# Nanobody mutations at the interface with a bacterial VOC domain-containing protein

The target is a bacterial VOC domain-containing protein.

Target sequence: MKLWNYAVKVADLEDASAFYVRTLNAEPRIKGTVLGCDYRLLRLGDTRIFLFTRAPYEDLLGEDLPLGFLHVVFEVEDFDARVAALKREGATFFMEPQEIEAEFGRRRIAFFVAPGGVRTEIMEIIEDSGLA

Starting nanobody, numbered sequentially along the chain: QVQLQESGGGLVQAGGSLRLSCAASRSIDNIFLINWYRQPPGMQRELVATIPRKGRTNYADSVKGRFTISRDRARNTVYLQMNSLKPEDTGVYYCNAIEVNKAAMKFLYYWGQGTQVTVSS

All structures and effects on binding described here are computed predictions, not measurements.

## CDR1 and CDR3

The first design carries F32→M in CDR1 and A104→R and Y109→A in CDR3. Binder F32 rests against target D59, A104 grazes target E96, and Y109 lies on target L35. With these mutations, predicted binding comes out weaker than for the starting sequence, which remains the template (the best design so far). M32 also reaches target L35, but A109 leaves the interface and the framework loses several contacts, losses that may outweigh the gain.

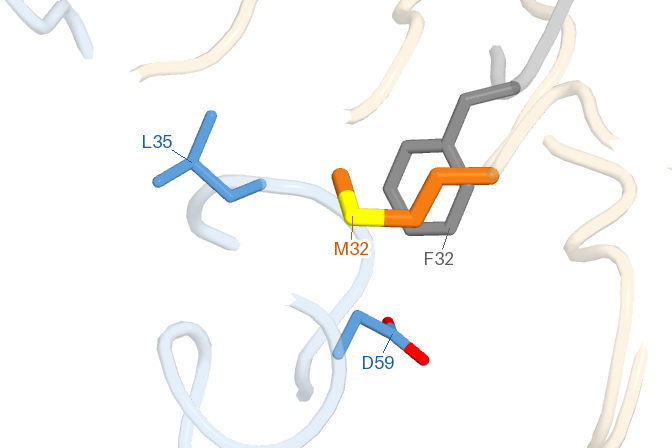
F32→M beside target L35 and D59, with the old side chain gray, the new one orange and target residues blue. Throughout, dashed lines are the polar contacts of just the one model drawn; the text goes by what most predictions agree on, which may be fewer bonds.

The next design pairs F32→H with M105→L. Binder F32 touches target D59, while M105 lies against target F94 and forms a backbone hydrogen bond with target E96. This form is predicted to perform better than the template and replaces it. L105 keeps both interactions, and H32 adds a hydrogen bond to the backbone of target L35. A polar ring plausibly suits this spot beside an aspartate, although either mutation could be responsible.

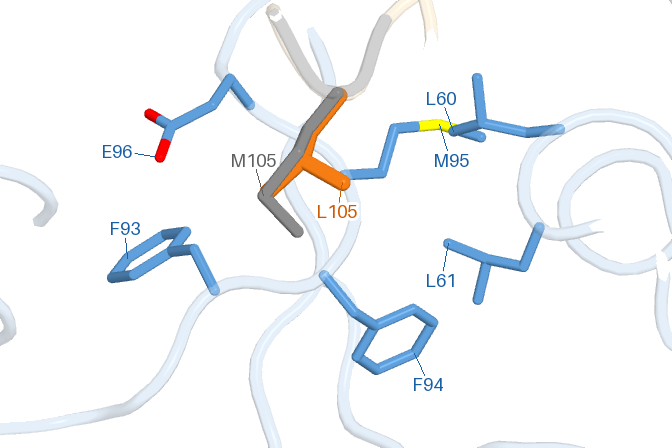
M105→L near target F94, M95 and E96.

## The CDR3 loop

The binder is altered by K102→Y, L105→A and Y109→W, at residues that contact target L60, F94 and L35, respectively. Its predicted grip is greatly loosened, and no reliable pose emerges. Alanine may offer F94 too little surface, or the larger rings may fit poorly.

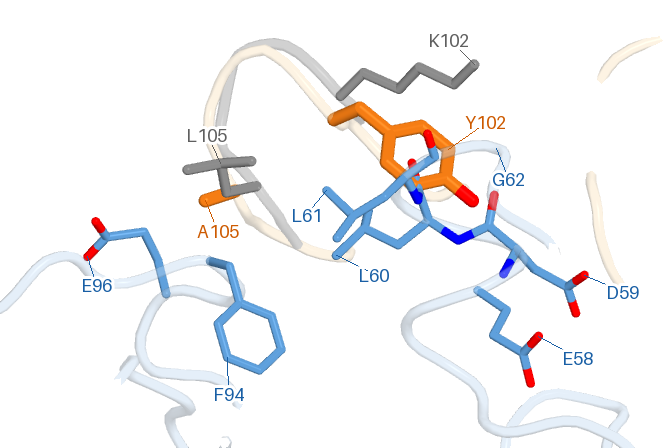
K102→Y and L105→A overlaid on the template's pose, near target L60, L61 and F94.

A104→K and L105→Y change neighbors that skim target E96 and rest on target F94. With this pair, computed binding comes out weaker than for the template. Y105 keeps the leucine's interactions and binder R53 gains a salt bridge to target D59. However, the bridge from binder R45 to target E101 is lost and binder K54 approaches target R54, so less favorable electrostatics may contribute.

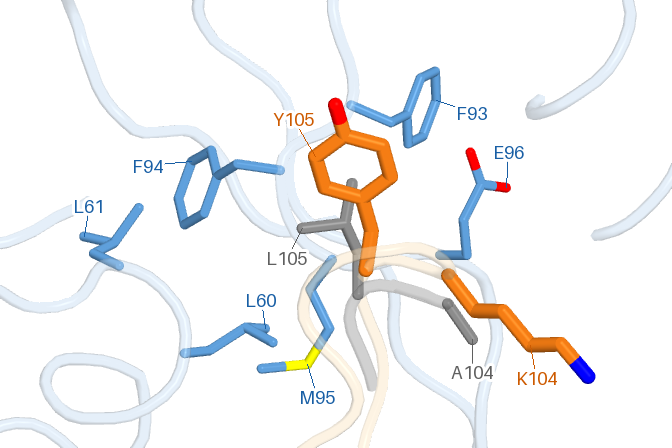
L105→Y and A104→K near target F94 and E96.

A104→E accompanies F107→L. Binder A104 lightly touches target E96, whereas F107 nestles among target L35, P56, L60, M95 and Q98 and hydrogen-bonds to Q98 through its backbone. This form is expected to perform far worse than the template, and its placement is uncertain. Leucine may underfill the largely hydrophobic pocket, and glutamate may be repelled by E96.

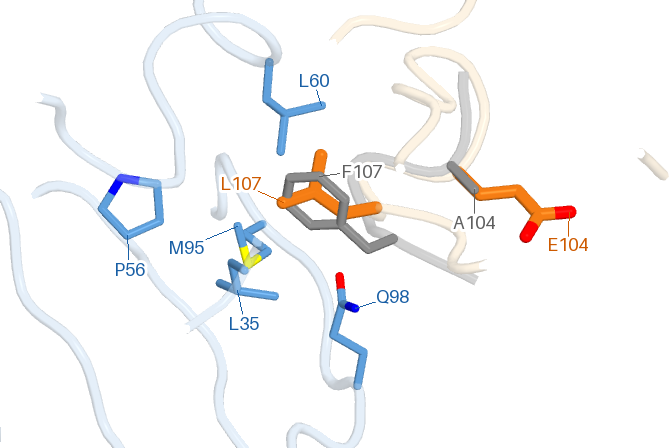
F107→L and A104→E with target L35, P56, L60, M95 and Q98.

The binder next receives V100→I and K106→R, where valine contacts target L60 and lysine contacts target Q98. Its modelled grip is tightened, and this design becomes the template. I100 spans target D59 and L60, while R106 stays against Q98. The extra carbon of isoleucine may improve packing against this target helix, though arginine could also contribute.

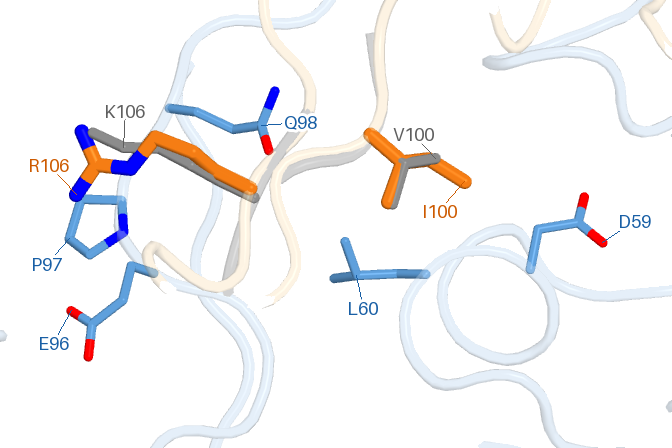
K106→R and V100→I beside target D59, L60 and Q98.

## The pocket and rim around target L35 and L60

L33→I in CDR1 is combined with F107→M. Binder L33 covers target L35 and G36, and F107 occupies the pocket between target L35 and M95. With these mutations, predicted binding comes out much weaker than for the template. I33 no longer reaches L35, and M107 loses its packing against target P56 and Q98. A flexible chain probably replaces the ring's broad surface poorly.

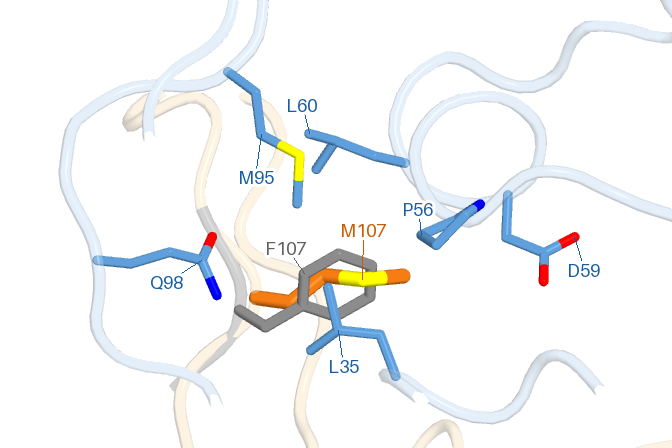
F107→M among target L35, P56, L60, M95 and Q98.

Another design introduces K102→M and Y109→K. Binder K102 brushes target L60, and Y109 rests on target L35. Against the target, this form is predicted to perform far worse than the template, with no dependable pose. A charge beside the nonpolar L35 is one possible cause, but the two mutations cannot be separated.

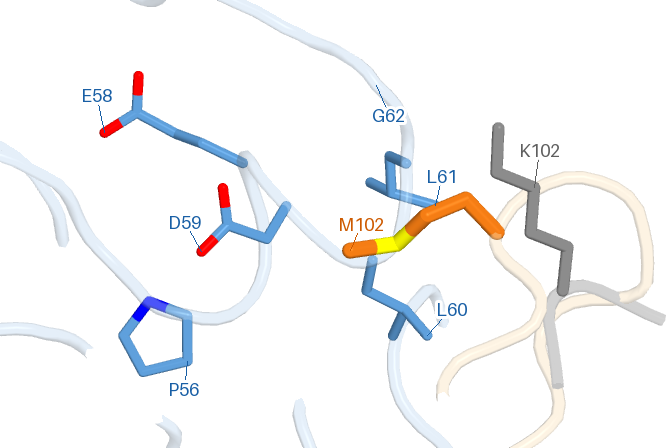
K102→M overlaid on the template's pose, near target D59, L60 and L61.

The binder is altered by L105→V, against target F94 and E96, and by F107→Y, in the pocket that includes target P56. Its computed grip is sharply loosened. V105 keeps F94 and the backbone bond but packs less against E96, while Y107 trades packing on P56 for a hydrogen bond to its backbone. Burying a hydroxyl may be costly, although these small contact changes do not explain so large a drop.

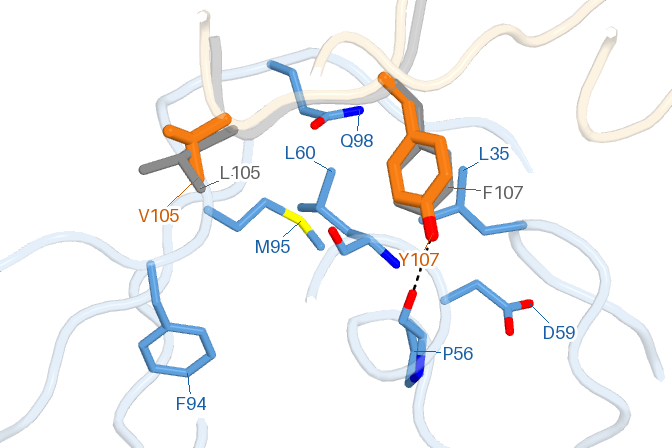
F107→Y and L105→V with target P56, L60, F94 and M95.

N101→W replaces a binder residue that just reaches target L60, and F107→H replaces the ring in the adjoining pocket. With both, binding is expected to be much weaker than for the template, and the complex cannot be modelled with confidence. Histidine may be too polar for the pocket, and tryptophan may disturb the loop.

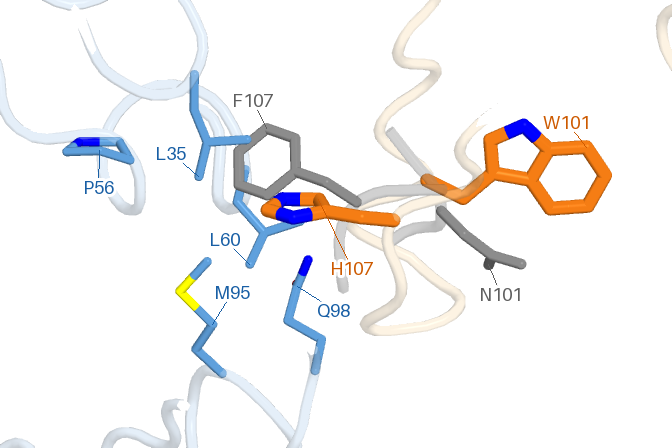
F107→H and N101→W overlaid on the template's pose, near target L35, L60 and M95.

## CDR2 and the CDR3 contacts along target F94 to E99

P52→F and N58→S in CDR2 are joined by Y109→L. Binder P52 has no consistent contact, N58 touches target T33 and hydrogen-bonds to target D38, and Y109 lies on target L35. This form is predicted to perform better than the template and takes its place.

F52 now rests on target G36 and binder L47 meets target T33, while L109 only skims target L35, Q98 and E99. S58 leaves the interface, and binder H32 loses its hydrogen bond to L35. Glycine leaves the backbone exposed for a flat ring to cover, which may offset these losses, though no design tests F52 alone.

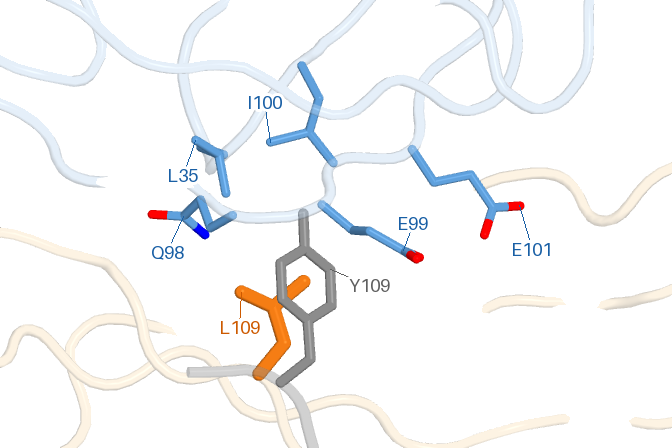
Y109→L near target L35, Q98 and E99.

The binder then takes F52→W and L105→V, at residues lying on target G36 and F94. Its predicted grip is loosened relative to the new template. Both replacements keep the same partners, and binder H32 gains a hydrogen bond to target D59, so the contacts do not account for the decline.

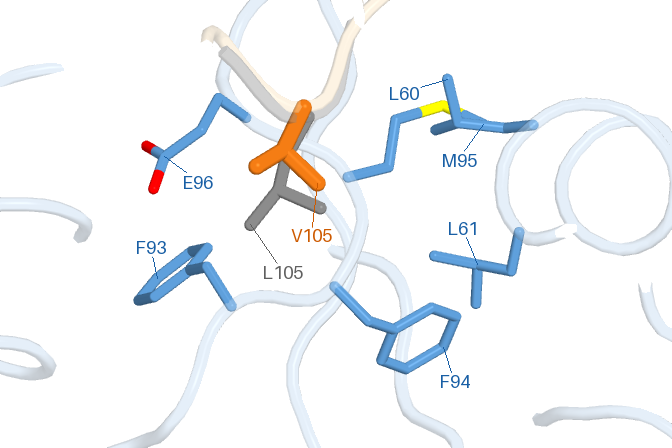
L105→V near target F94, M95 and E96.

L33→F and R106→Y change two peripheral residues. Binder L33 now only grazes target L35 and G36, and R106 skims target L60, E96, P97 and Q98. With these mutations, computed binding comes out far weaker than for the template, without a trustworthy pose. The rings may crowd the interface, and tyrosine removes a positive charge near the acidic E96.

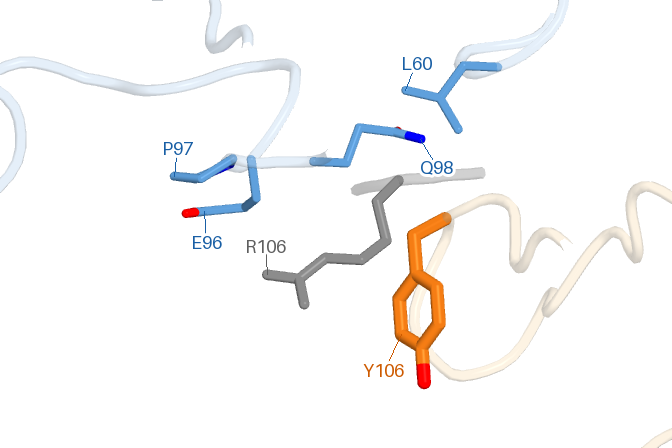
R106→Y overlaid on the template's pose, beside target L60, E96, P97 and Q98.

## CDR3 and CDR1 beside target L35, L60 and F94

I100→G is paired with L109→N. Binder I100 packs against target D59 and L60, and L109 lightly meets target L35, Q98 and E99. This form is expected to perform much worse than the template. G100 scarcely reaches L60, N109 has no lasting contact, and binder F107 no longer packs against Q98. Lost nonpolar surface and a more flexible loop are likely causes.

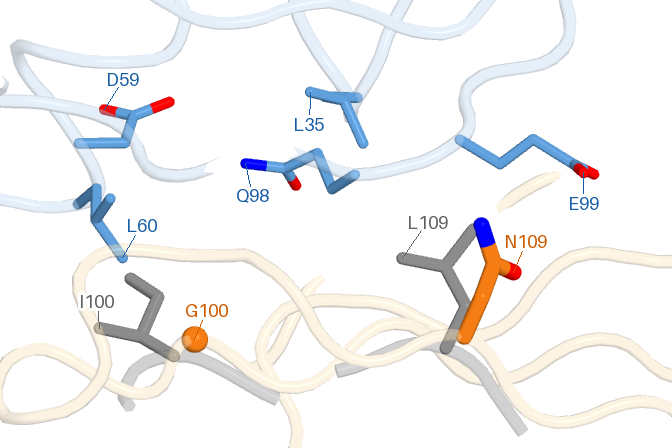
I100→G and L109→N with target L35, D59, L60 and Q98.

The binder is altered by K102→T, L105→W and R106→I. K102 rests on target L61, L105 lies on target F94, and R106 brushes the target segment around E96. The modelled grip is greatly loosened, and no convincing pose is found. Tryptophan may be too bulky, and removing two positive charges could reduce attraction to this acidic region.

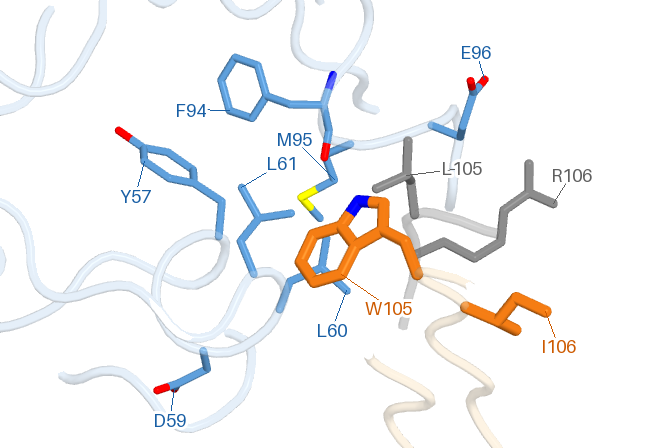
L105→W and R106→I overlaid on the template's pose, near target L60, F94 and E96.

I100→P, L105→I and F107→T replace the binder residues facing target D59 and L60, target F94, and the pocket beside target M95. With this set, predicted binding comes out far weaker than for the template, and the pose is unresolved. Threonine probably leaves much of the pocket empty, while proline may distort CDR3.

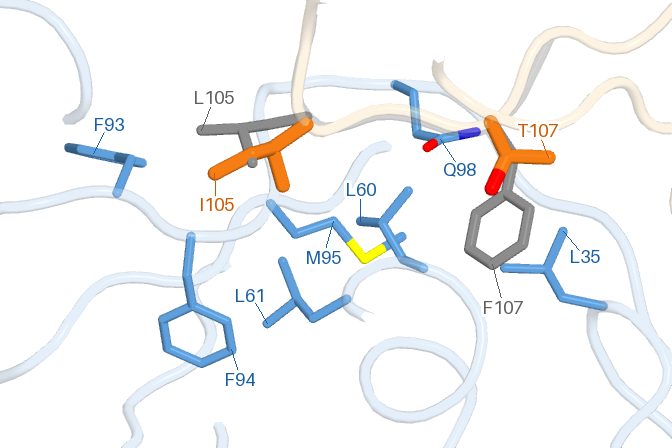
F107→T and L105→I overlaid on the template's pose, among target L35, L60, F94 and M95.

L33→H is combined with L105→M, which restores the starting residue. Binder L33 lightly touches target L35 and G36, and L105 contacts target F94. This form is computed to perform worse than the template. H33 packs against both partners and hydrogen-bonds to the G36 backbone, and M105 adds packing on target E96, but binder I98 loses target L35. The added contacts may not repay that loss or the cost of shielding a polar ring from water.

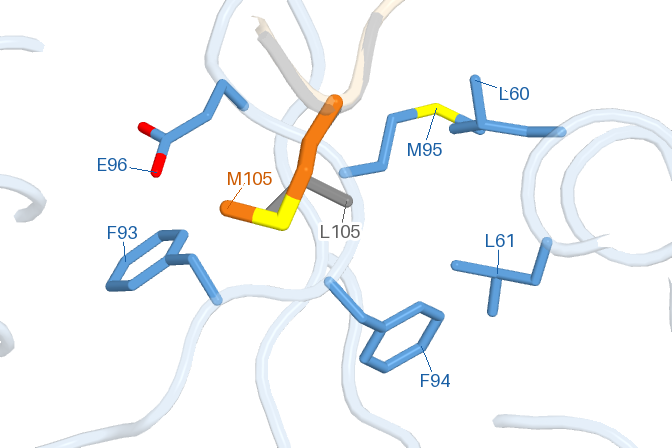
L105→M near target F94, M95 and E96.

The binder is altered by L105→Y, against target F94, and L109→G, at the fringe of target L35, Q98 and E99. Its predicted grip is severely loosened, with no credible pose. An earlier design containing Y105 retains a pose, so glycine may add to the damage by destabilizing the end of CDR3, although the two designs also differ elsewhere.

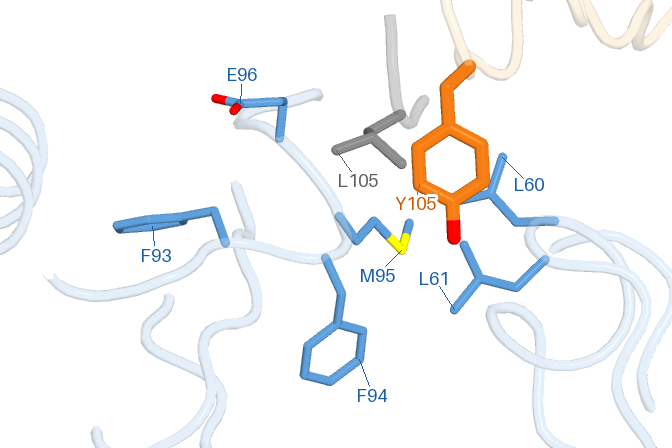
L105→Y overlaid on the template's pose, near target F94 and E96.

## The resulting complex

The best design carries F32→H, P52→F, N58→S, V100→I, M105→L, K106→R and Y109→L. It is predicted to bind far better than the starting nanobody, with a confidently modelled interface.

Its sequence is: QVQLQESGGGLVQAGGSLRLSCAASRSIDNIHLINWYRQPPGMQRELVATIFRKGRTSYADSVKGRFTISRDRARNTVYLQMNSLKPEDTGVYYCNAIEINKAALRFLLYWGQGTQVTVSS

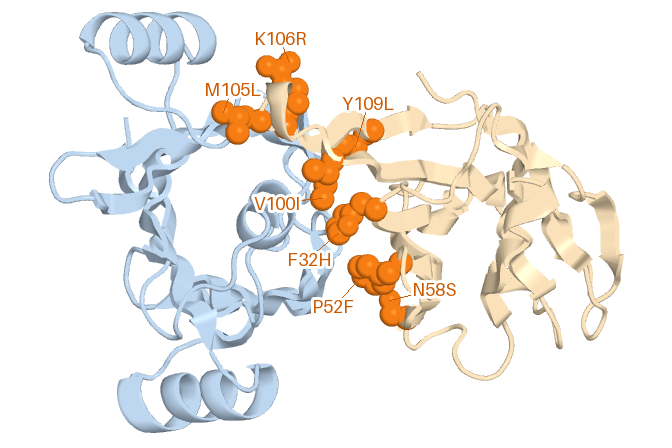
The whole final complex, with the target pale blue, the binder pale orange and side chains that differ from the start as orange spheres.

## What the target wants from a binder

The predictions favor a hydrophobic CDR3 centered on phenylalanine at binder position 107, among target L35, P56, L60, M95 and Q98. They favor leucine at 105 against target F94, isoleucine at 100 against target D59 and L60, and the retained I98 on target L35. Backbone hydrogen bonds from 105 to target E96 and from 107 to target Q98 secure the loop.

Around this core, the favored design places histidine at 32 beside target D59, phenylalanine at 52 over target G36, and leucine at 33 and 109. Positive side chains remain at 102 and 106. In the framework, binder L47 meets target T33, and binder R45 and D61 form salt bridges with target E101 and K31, respectively.

The predictions disfavor replacing F107, since every design that does so fares far worse, even with tyrosine. They also argue against aromatic, very small or β-branched residues at 105, glycine or proline at 100, and tiny or strongly polar residues at 109. Additional hydrogen bonds do not reliably improve predicted binding. Because every design changes more than one residue, these preferences are inferred from combinations, with the pattern at 107 among the most consistent.